# Shaping an antibody against a fungal cyanovirin-N domain protein

The target is a cyanovirin-N domain-containing protein from the fungus Alternaria. Its site spans strands and loops where hydrophobic side chains lie among charged ones. Nothing here is measured in a lab: the structures and the effect of every replacement are computed predictions.

Target sequence: MQFSTTALAIISAFIASSNAAGTLSFTISTCSACSTASGCLIERLENLPANRCIRIFDGNKSLVITAVANPSCKVNLFTSSDCSESETPEVHQKIGVCDEFSPKNSYMITC

Starting antibody Fv: VH: QVQLVQSGAEVKKPGASVKVSCKAFGYNISDFDIHWVRQAPGQGLEWVGWIKHDNGGTNYAQKFQGRVTMTRDTSISTAYMELSRLRSDDTAVYYCARAGLGSYTSNIWGQGTMVTVSS VL: DIQMTQSPSSVSASVGDRVTIACRASESIGDELNWYQQRPGKAPQLLIYAADILLSGVPSRFSGSGSGTDFTLTINSLQPEDFATYYCQQDKSDPFTFGGGTKLEIK

The predicted pose of the binder on its target:
């Protein structure tokens, strides 16, 4: 059972120590379609820890998950800057598929 | 390669204003927040303010409130910081910077602009 | 405003040493803590964000730790190119304040 309520796990690990093993890698772009064209800012984020809220300071528009530790790992995108527990995040889980999204201000990886 | 290139050094008298530009090459500045940070000679880093990518909204450190204005012109991919009513303790190198996630190449600082305020 | 206190203000060490630099926030910032390196005459460069996540391309001898109010930067097996000044910065809330810096001098 996949719960979009992965925010509950976030609650128990609030500002969790950074000791979690790398669980997911993704590439994120300020352009649509995960474009690498001139003028697009591309971030390659590798072996990221789970259950850590990370702020987004860029106007990113698309991402592609490039690796996961297991198939249940996913990227949760939030419009809040603190991965708010009251917000239902936008979930991205498909490996190798470029997903587009509206502006977000934080993300968290959950597995 | 992506860069932030700032305008050249300025020498000003007390009471004047200075406007420093920060041009992005390879980027659209509407896609990321621009921070301004200064460093007086031999001193540490001091955050001045930022202009946010989503709406161009700004916020400034309290000590600069009322004297600093941050703007941008997205048509030429350029951000500006204007500091008015200059005094000698405003002498510093002023940096524009993009703060971002991930890769070393995406955390980008301008080369700095020395502003000297002297009578 | 969140005050960031860094210690020591300077440290001398030899190549191969392990160096630890401390940073304390005046209130909890969770893990929203960045570490910068600034070499003489250069702009600062980000090393670590979110307390302990290394930027791509940063040597693995650098590590960060901590959460809440107390944070450390550790350099294992110090190299000659690590001679620089190091700053912490919180990015939880603006103004995004910096620590006072730690100058690392190599004996």
């Amino acid at each position: 059972m996949q719960f979009s309520t992965t925010a509950l796990a976030i609650i128990s690990a609030f500002i969790a120590s950074s000791n979690a093993a790398g669980t997911l890698s993704f590439t994120i772009s300020t352009c649509s379609a995960c474009s690498t064209a001139s003028g697009c800012l591309i971030e390659r984020l590798e072996n990221l820890p789970a259950n850590r809220c990370i702020r987004i300071f860029d106007g990113n528009k698309s991402l592609v998950i490039t690796a996961v530790a297991n198939p249940s790992c996913k990227v949760n995108l939030f419009t809040s800057s603190d991965c708010s527990e009251s917000e239902t995040p936008e979930v991205h889980q498909k490996i190798g598929v470029c997903d587009e999204f509206s502006p977000k201000n934080s993300y968290m990886i959950t597995c | 390669q992506v860069q932030l290139v700032q305008s050249g050094a300025e020498v000003k008298k007390p009471g004047a204003s200075v406007k420093v530009s920060c041009k992005a090459f390879g980027y659209n500045i509407s896609d990321f927040d621009i921070h301004w940070v200064r460093q007086a000679p031999g001193q540490g880093l001091e955050w001045v303010g930022w202009i946010k990518h989503d709406n161009g909204g700004t916020n400034y450190a309290q000590k600069f409130q009322g004297r600093v204005t941050m703007t941008r012109d997205t048509s030429i991919s350029t951000a500006y910081m204007e500091l008015s009513r200059l005094r000698s303790d405003d002498t510093a190198v002023y940096y524009c910077a993009r703060a971002g996630l991930g890769s070393y190449t995406s955390n980008i600082w301008g080369q700095g602009t020395m502003v000297t305020v002297s009578s | 405003d969140i005050q960031m206190t860094q210690s020591p203000s300077s440290v001398s060490a030899s190549v191969g040493d392990r160096v630890t630099i401390a940073c304390r926030a005046s209130e909890s910032i969770g893990d929203e803590l960045n570490w910068y390196q600034q070499r003489p005459g250069k702009a600062p460069q980000l090393l670590i964000y979110a307390a302990d996540i290394l930027l791509s391309g940063v040597p693995s001898r650098f590590s960060g730790s901590g959460s809440g109010t107390d944070f450390t930067l550790t350099i294992n097996s110090l190299q000659p190119e690590d001679f620089a000044t190091y700053y912490c910065q919180q990015d939880k809330s603006d103004p995004f304040t910096f620590g006072g810096g730690t100058k690392l001098e190599i004996k």

Numbering is sequential along each chain. Antibody residues carry the prefix VH or VL, and all others belong to the target. Each mutant is made from, and compared with, the best design so far, called the working design.

## The heavy-chain loops and neighbouring CDR-L3

VH F32V/A99L shrinks a CDR-H1 residue that rests on target D58 and enlarges a CDR-H3 residue that only grazes F57 and D58. The result is a predicted gain, and this mutant becomes the working design. VH V32 still meets D58, while VH L99 makes no lasting contact. The antibody shifts, bringing VH V2 onto L41 and VH S103 onto Y107, and moving VH L101 from I56 to F57. Better seating of the loops may be responsible, but neither replacement can be credited alone.

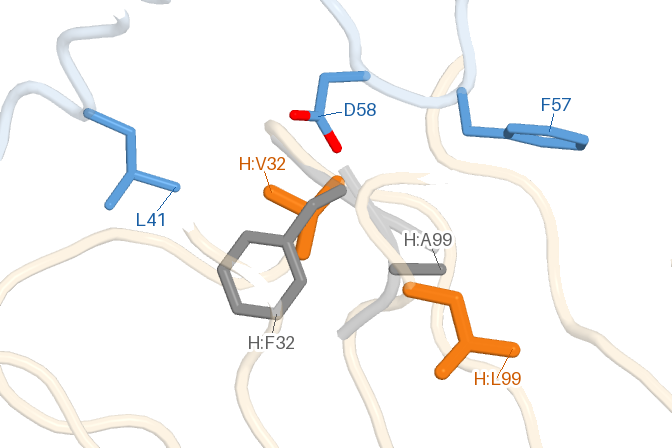
VH F32V/A99L near L41, F57 and D58, with old side chains gray, new ones orange and target residues blue. The close-ups each come from a single predicted structure, whose polar contacts are dashed; a bond that most other predictions lack is treated as absent in the text.

VH T105K/VL F96E puts charges in place of a CDR-H3 threonine hydrogen-bonded to E43 and a CDR-L3 ring lying against R55 and F57. The modelled interaction gets weaker. VH K105 only brushes F57, VL E96 has no stable partner, and VH D33 and VH W50 leave F57 as the pose moves. Poorer burial of that target ring is a likely cause.

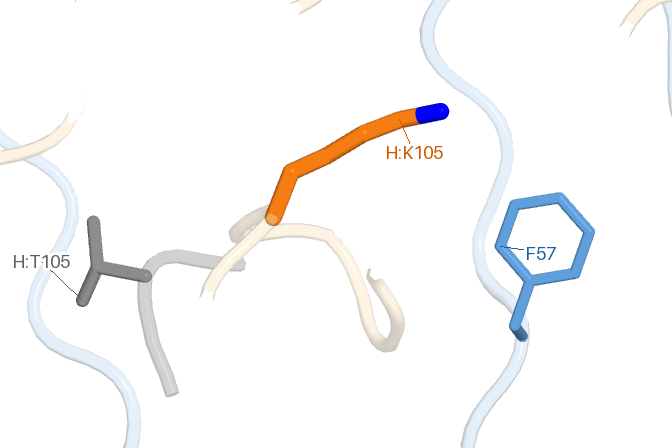
VH T105K near target F57, with the old binder overlaid on the new pose.

VH Y104R replaces a CDR-H3 tyrosine that touches I28, E43, I56 and D58 and hydrogen-bonds to N60. The prediction is essentially unchanged, so the working design stays. The arginine finds no regular partner and VH T105 loses its bonds to E43, while VH L101 moves from F57 to E43. The loop seems able to rearrange at little cost.

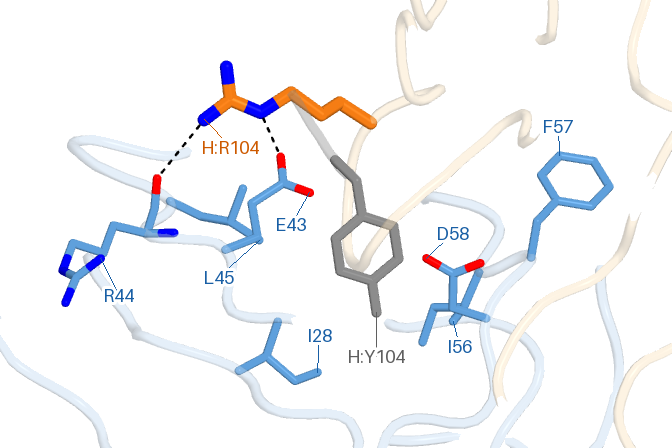
VH Y104R among target residues including I28, E43, I56 and D58.

VH T105D/VL F96P revisits the threonine bonded to E43 and the ring against R55 and F57. This brings a predicted loss. Neither new residue holds a contact, and in the altered pose VH S103 leaves Y107 while VH Y104 leaves I28 and E43. Aspartate may be unwelcome near E43, or proline may fail to fill the ring's space.

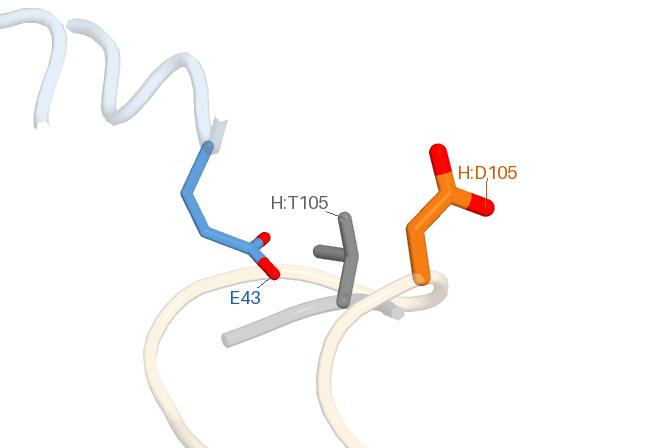
VH T105D beside target E43.

## Around target F57, D58 and G59

VH R98E/VL D52Q alters a CDR-H3 arginine that lies on L41 and forms a salt bridge with D58, and a CDR-L2 aspartate paired with R52. The predicted loss is large. The antibody can no longer be placed reliably, so its new contacts are unknown. Removing complementary charges, and putting an acid near D58, plausibly explains this.

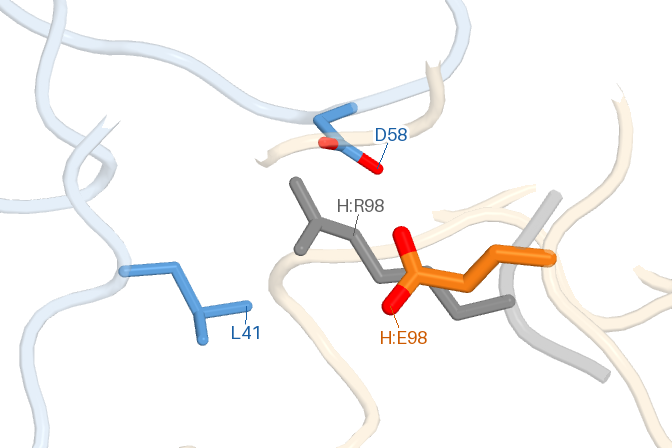
VH R98E near target L41 and D58, with the mutant overlaid on the earlier pose.

VH D31T/R98I changes the same arginine along with a CDR-H1 aspartate that touches T30 and bonds to G59, backbone to backbone. The modelled interaction weakens. VH T31 preserves those contacts, but VH I98 hardly reaches L41 or D58, and a shift brings the acidic VH D33 close to D58. The missing positive charge is the likelier cause, though it is not tested alone.

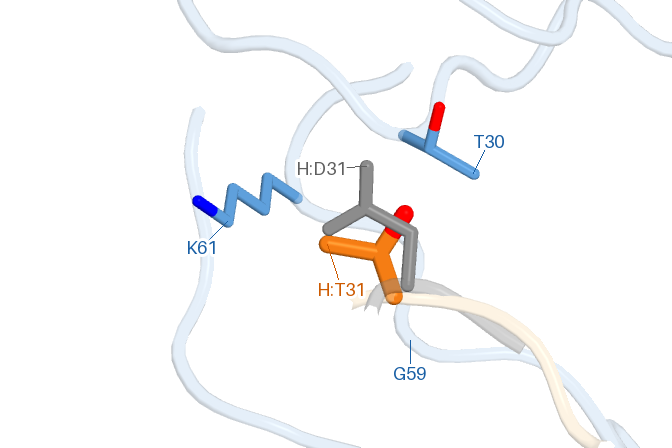
VH D31T with target T30, G59 and K61.

In VH D31L/L101D, the aspartate at T30 and G59 becomes leucine, and the CDR-H3 leucine on F57 becomes aspartate. The modelled interaction gets much weaker. VH L31 retains the old contacts, whereas VH D101 ends up near E43 and nearby loop residues lose packing in a shifted pose. Repulsion between the acids probably contributes.

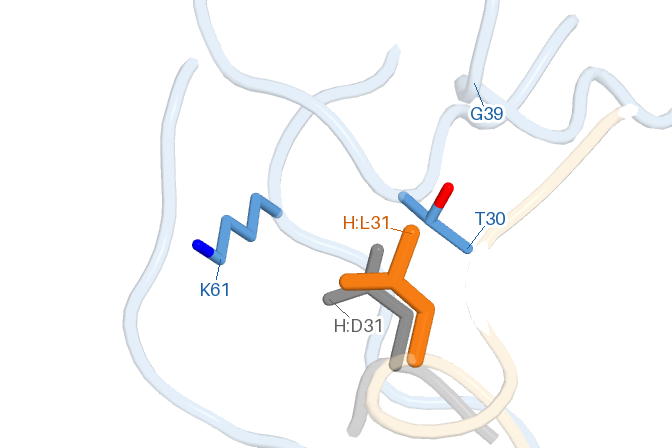
VH D31L with target T30, G39 and K61.

VH D33L/VL D52K replaces a CDR-H1 aspartate that lies against F57 and bonds to its backbone, and reverses the charge paired with R52. A large predicted loss follows, with no dependable placement of the antibody. A lysine facing R52 should be repelled, although the leucine may also do harm.

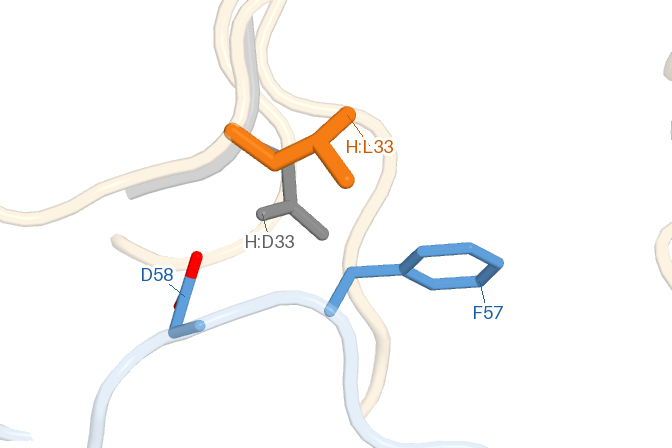
VH D33L near target F57 and D58, with the mutant overlaid on the earlier pose.

VH G26S/H53T changes a CDR-H1 glycine skimming G39 and C40 and a CDR-H2 histidine covering D58 and G59. Here the modelled interaction is far weaker. The pose moves, VH S26 bonds to the G39 backbone and VL E32 pairs with R55. However, VH T53 falls out of contact, and VH D33 and VH W50 come off F57. The histidine may help hold this target loop against the antibody.

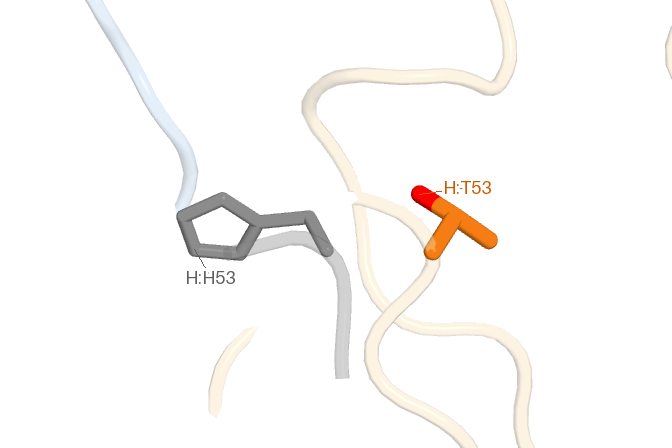
VH H53T, with the old binder overlaid on the new pose and no target residue near enough to draw.

## CDR-H3 and CDR-L3

VH Y104P/VL D91Y removes the tyrosine spanning I28, E43, I56, D58 and N60, and replaces a CDR-L3 aspartate that touches F57 and makes a backbone hydrogen bond with R55. The predicted effect is neutral, and the pair is not kept. VL Y91 preserves the aspartate's contacts, while VH P104 makes none consistently. Again the VH tyrosine appears dispensable despite its broad footprint.

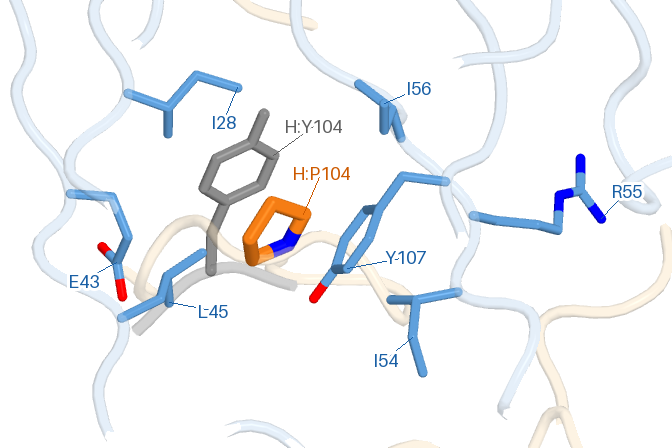
VH Y104P among target residues including I28, E43, I56 and Y107.

VH T105K now changes the threonine bonded to E43 by itself. The modelled interaction holds about level, and the working design stays. The lysine has no settled contact, and VH L101 trades F57 for L45, I56 and Y107. Since the lysine is tolerated alone, VL F96E probably drives the loss seen when they are combined.

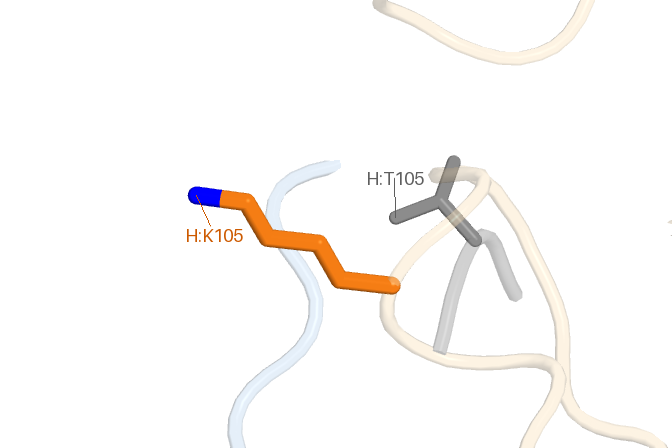
VH T105K, with the old binder overlaid on the new pose and no target residue within drawing range.

VH L101V/VL K92Y shortens the leucine on F57 and replaces a CDR-L3 lysine that makes a backbone hydrogen bond with R55. The outcome is a predicted loss. VL Y92 keeps that bond, but VH V101 sits on I56, and CDR-H3 loses contacts with I28, E43 and Y107 as the pose changes. Valine's shorter, branched shape may seat the loop less well, though the tyrosine cannot be excluded.

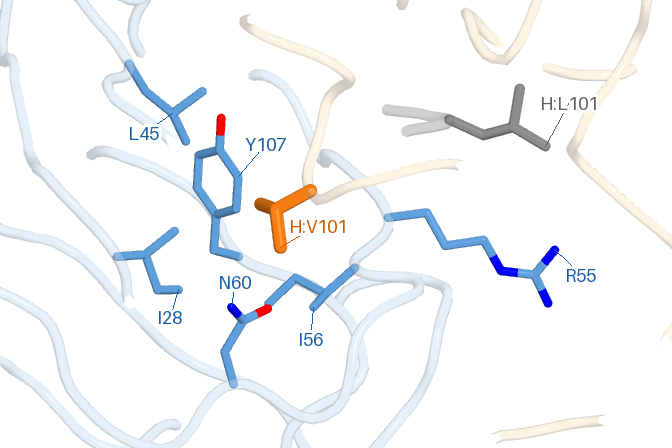
VH L101V near target L45, I56 and Y107, with the old binder overlaid on the new pose.

## CDR-L1 and the target's arginines

VL D31H replaces a CDR-L1 aspartate that lies against R52 and forms a salt bridge with it. The modelled interaction gets stronger, and the replacement joins the working design. Histidine stays against R52 without the salt bridge, so the contacts alone do not explain the gain. Perhaps a ring suits arginine's flat end while VL D52 supplies the countercharge.

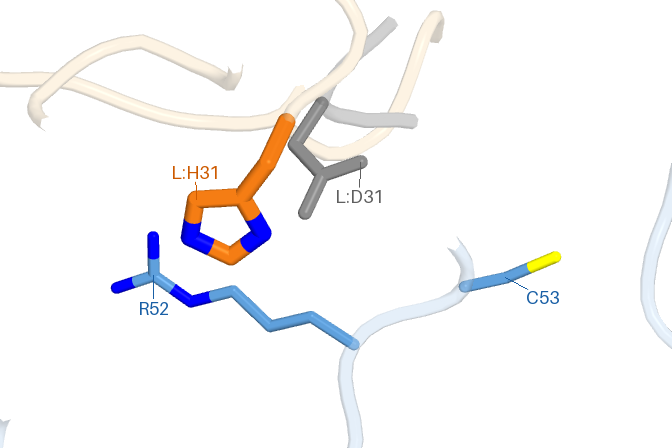
VL D31H beside target R52 and C53.

VH Y27L/VL E32F changes a CDR-H1 tyrosine resting on L41 and a CDR-L1 glutamate in only faint contact with C53 and R55. This gives a predicted gain, and both replacements are carried forward. VL F32 lies against C53, R55 and D82, VH L27 merely skims G39, and VH D31 gains a salt bridge with K61. The new aromatic packing is a plausible reason, but the replacements are not separated.

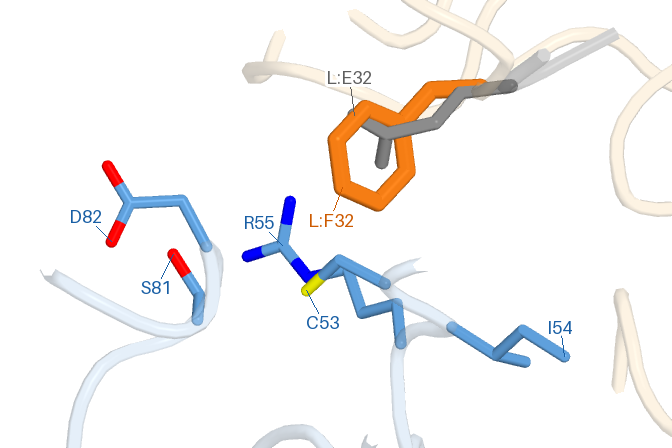
VL E32F among target residues including C53, R55 and D82.

## Where VH and VL meet over F57

VH D33M/H53S replaces the aspartate against F57 and the histidine over D58 and G59. The modelled interaction becomes weaker. VH M33 still touches F57, but its backbone bond is now with D58. VH S53 has no lasting contact, VH W50 leaves F57 and VL A50 leaves I54. As with threonine, a smaller residue at VH 53 accompanies looser packing around F57, which suggests a supporting role for histidine.

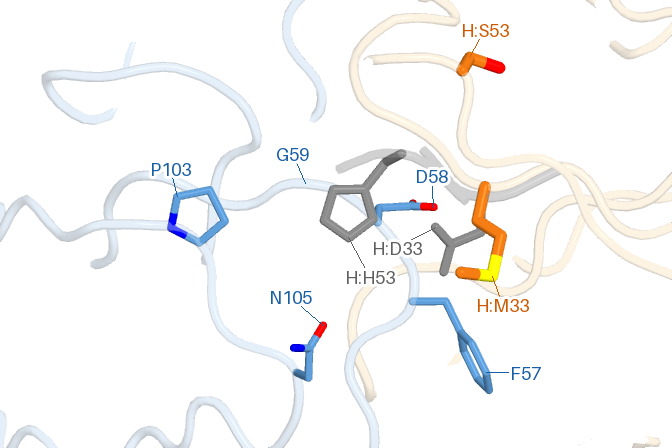
VH D33M/H53S near target F57, D58 and G59.

VL D91W puts tryptophan in place of the aspartate that bonds with R55 and touches F57. A predicted loss results. The ring contacts both residues, but the backbone bond disappears and the antibody shifts, breaking the VH D31 salt bridge to K61 and the VH D33 bond to F57. Tyrosine is tolerated here in an earlier pairing, so tryptophan's extra bulk may be the problem.

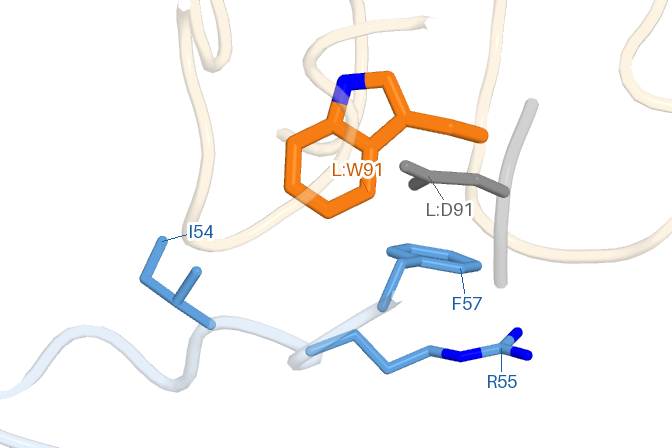
VL D91W with target I54, R55 and F57.

VH S103H/VL F96E replaces a CDR-H3 serine now hydrogen-bonded to E43 and the ring against R55 and F57. The modelled interaction weakens. VH H103 scarcely meets E43, and VL E96 retains contact only with F57. A new salt bridge from VL D94 to R55 apparently cannot offset the missing ring, the missing hydrogen bond, or both.

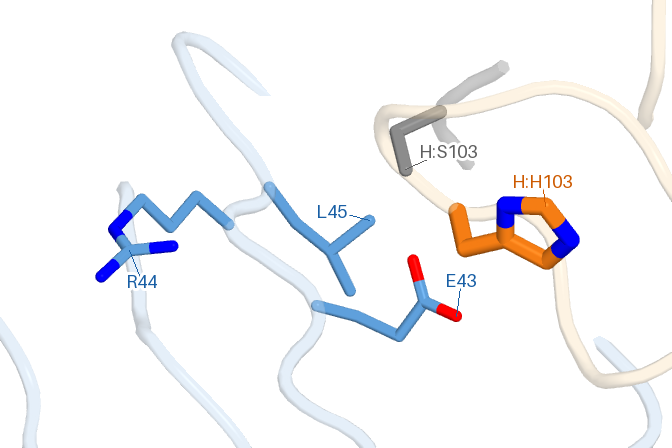
VH S103H near target E43, R44 and L45.

## The interface as a whole

The best design carries VH Y27L/F32V/A99L and VL D31H/E32F. It shows a large predicted gain over the start, with a confidently modelled interface.

Final sequence: VH: QVQLVQSGAEVKKPGASVKVSCKAFGLNISDVDIHWVRQAPGQGLEWVGWIKHDNGGTNYAQKFQGRVTMTRDTSISTAYMELSRLRSDDTAVYYCARLGLGSYTSNIWGQGTMVTVSS VL: DIQMTQSPSSVSASVGDRVTIACRASESIGHFLNWYQQRPGKAPQLLIYAADILLSGVPSRFSGSGSGTDFTLTINSLQPEDFATYYCQQDKSDPFTFGGGTKLEIK

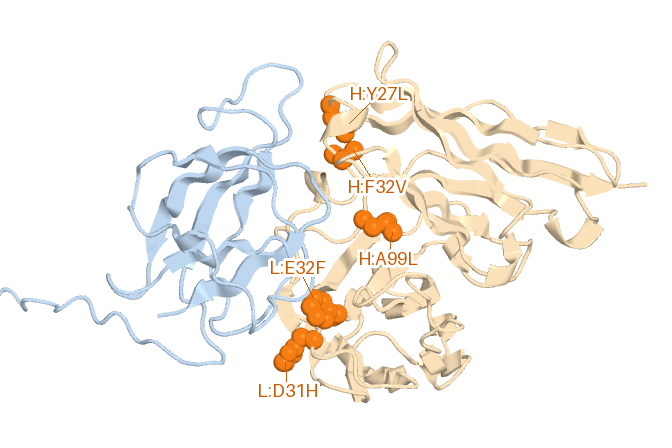
The whole final complex, with the target pale blue, the antibody pale orange and side chains that differ from the start as orange spheres.

The predictions favor enclosing target F57 with the rings of VH H35, VH W50 and VL F96, supported by VH D33 and VL D91, with VH H53 covering the adjacent D58 and G59. They also favor complementary charges on either side: VH R98 for E43 and D58, and VL D52 for R52. In CDR-L1, rings suit the target's arginines, with histidine at VL 31 and probably phenylalanine at VL 32. Valine at VH 32 and leucine at VH 99 are favored as a pair, while VH 104 and VH 105 tolerate some change.

Much of this rests on paired replacements, so individual assignments remain tentative. With that caution, the predictions argue against acids at VH 98 or VH 101, a positive charge at VL 52, small residues at VH 53, tryptophan at VL 91 and removal of the ring at VL 96.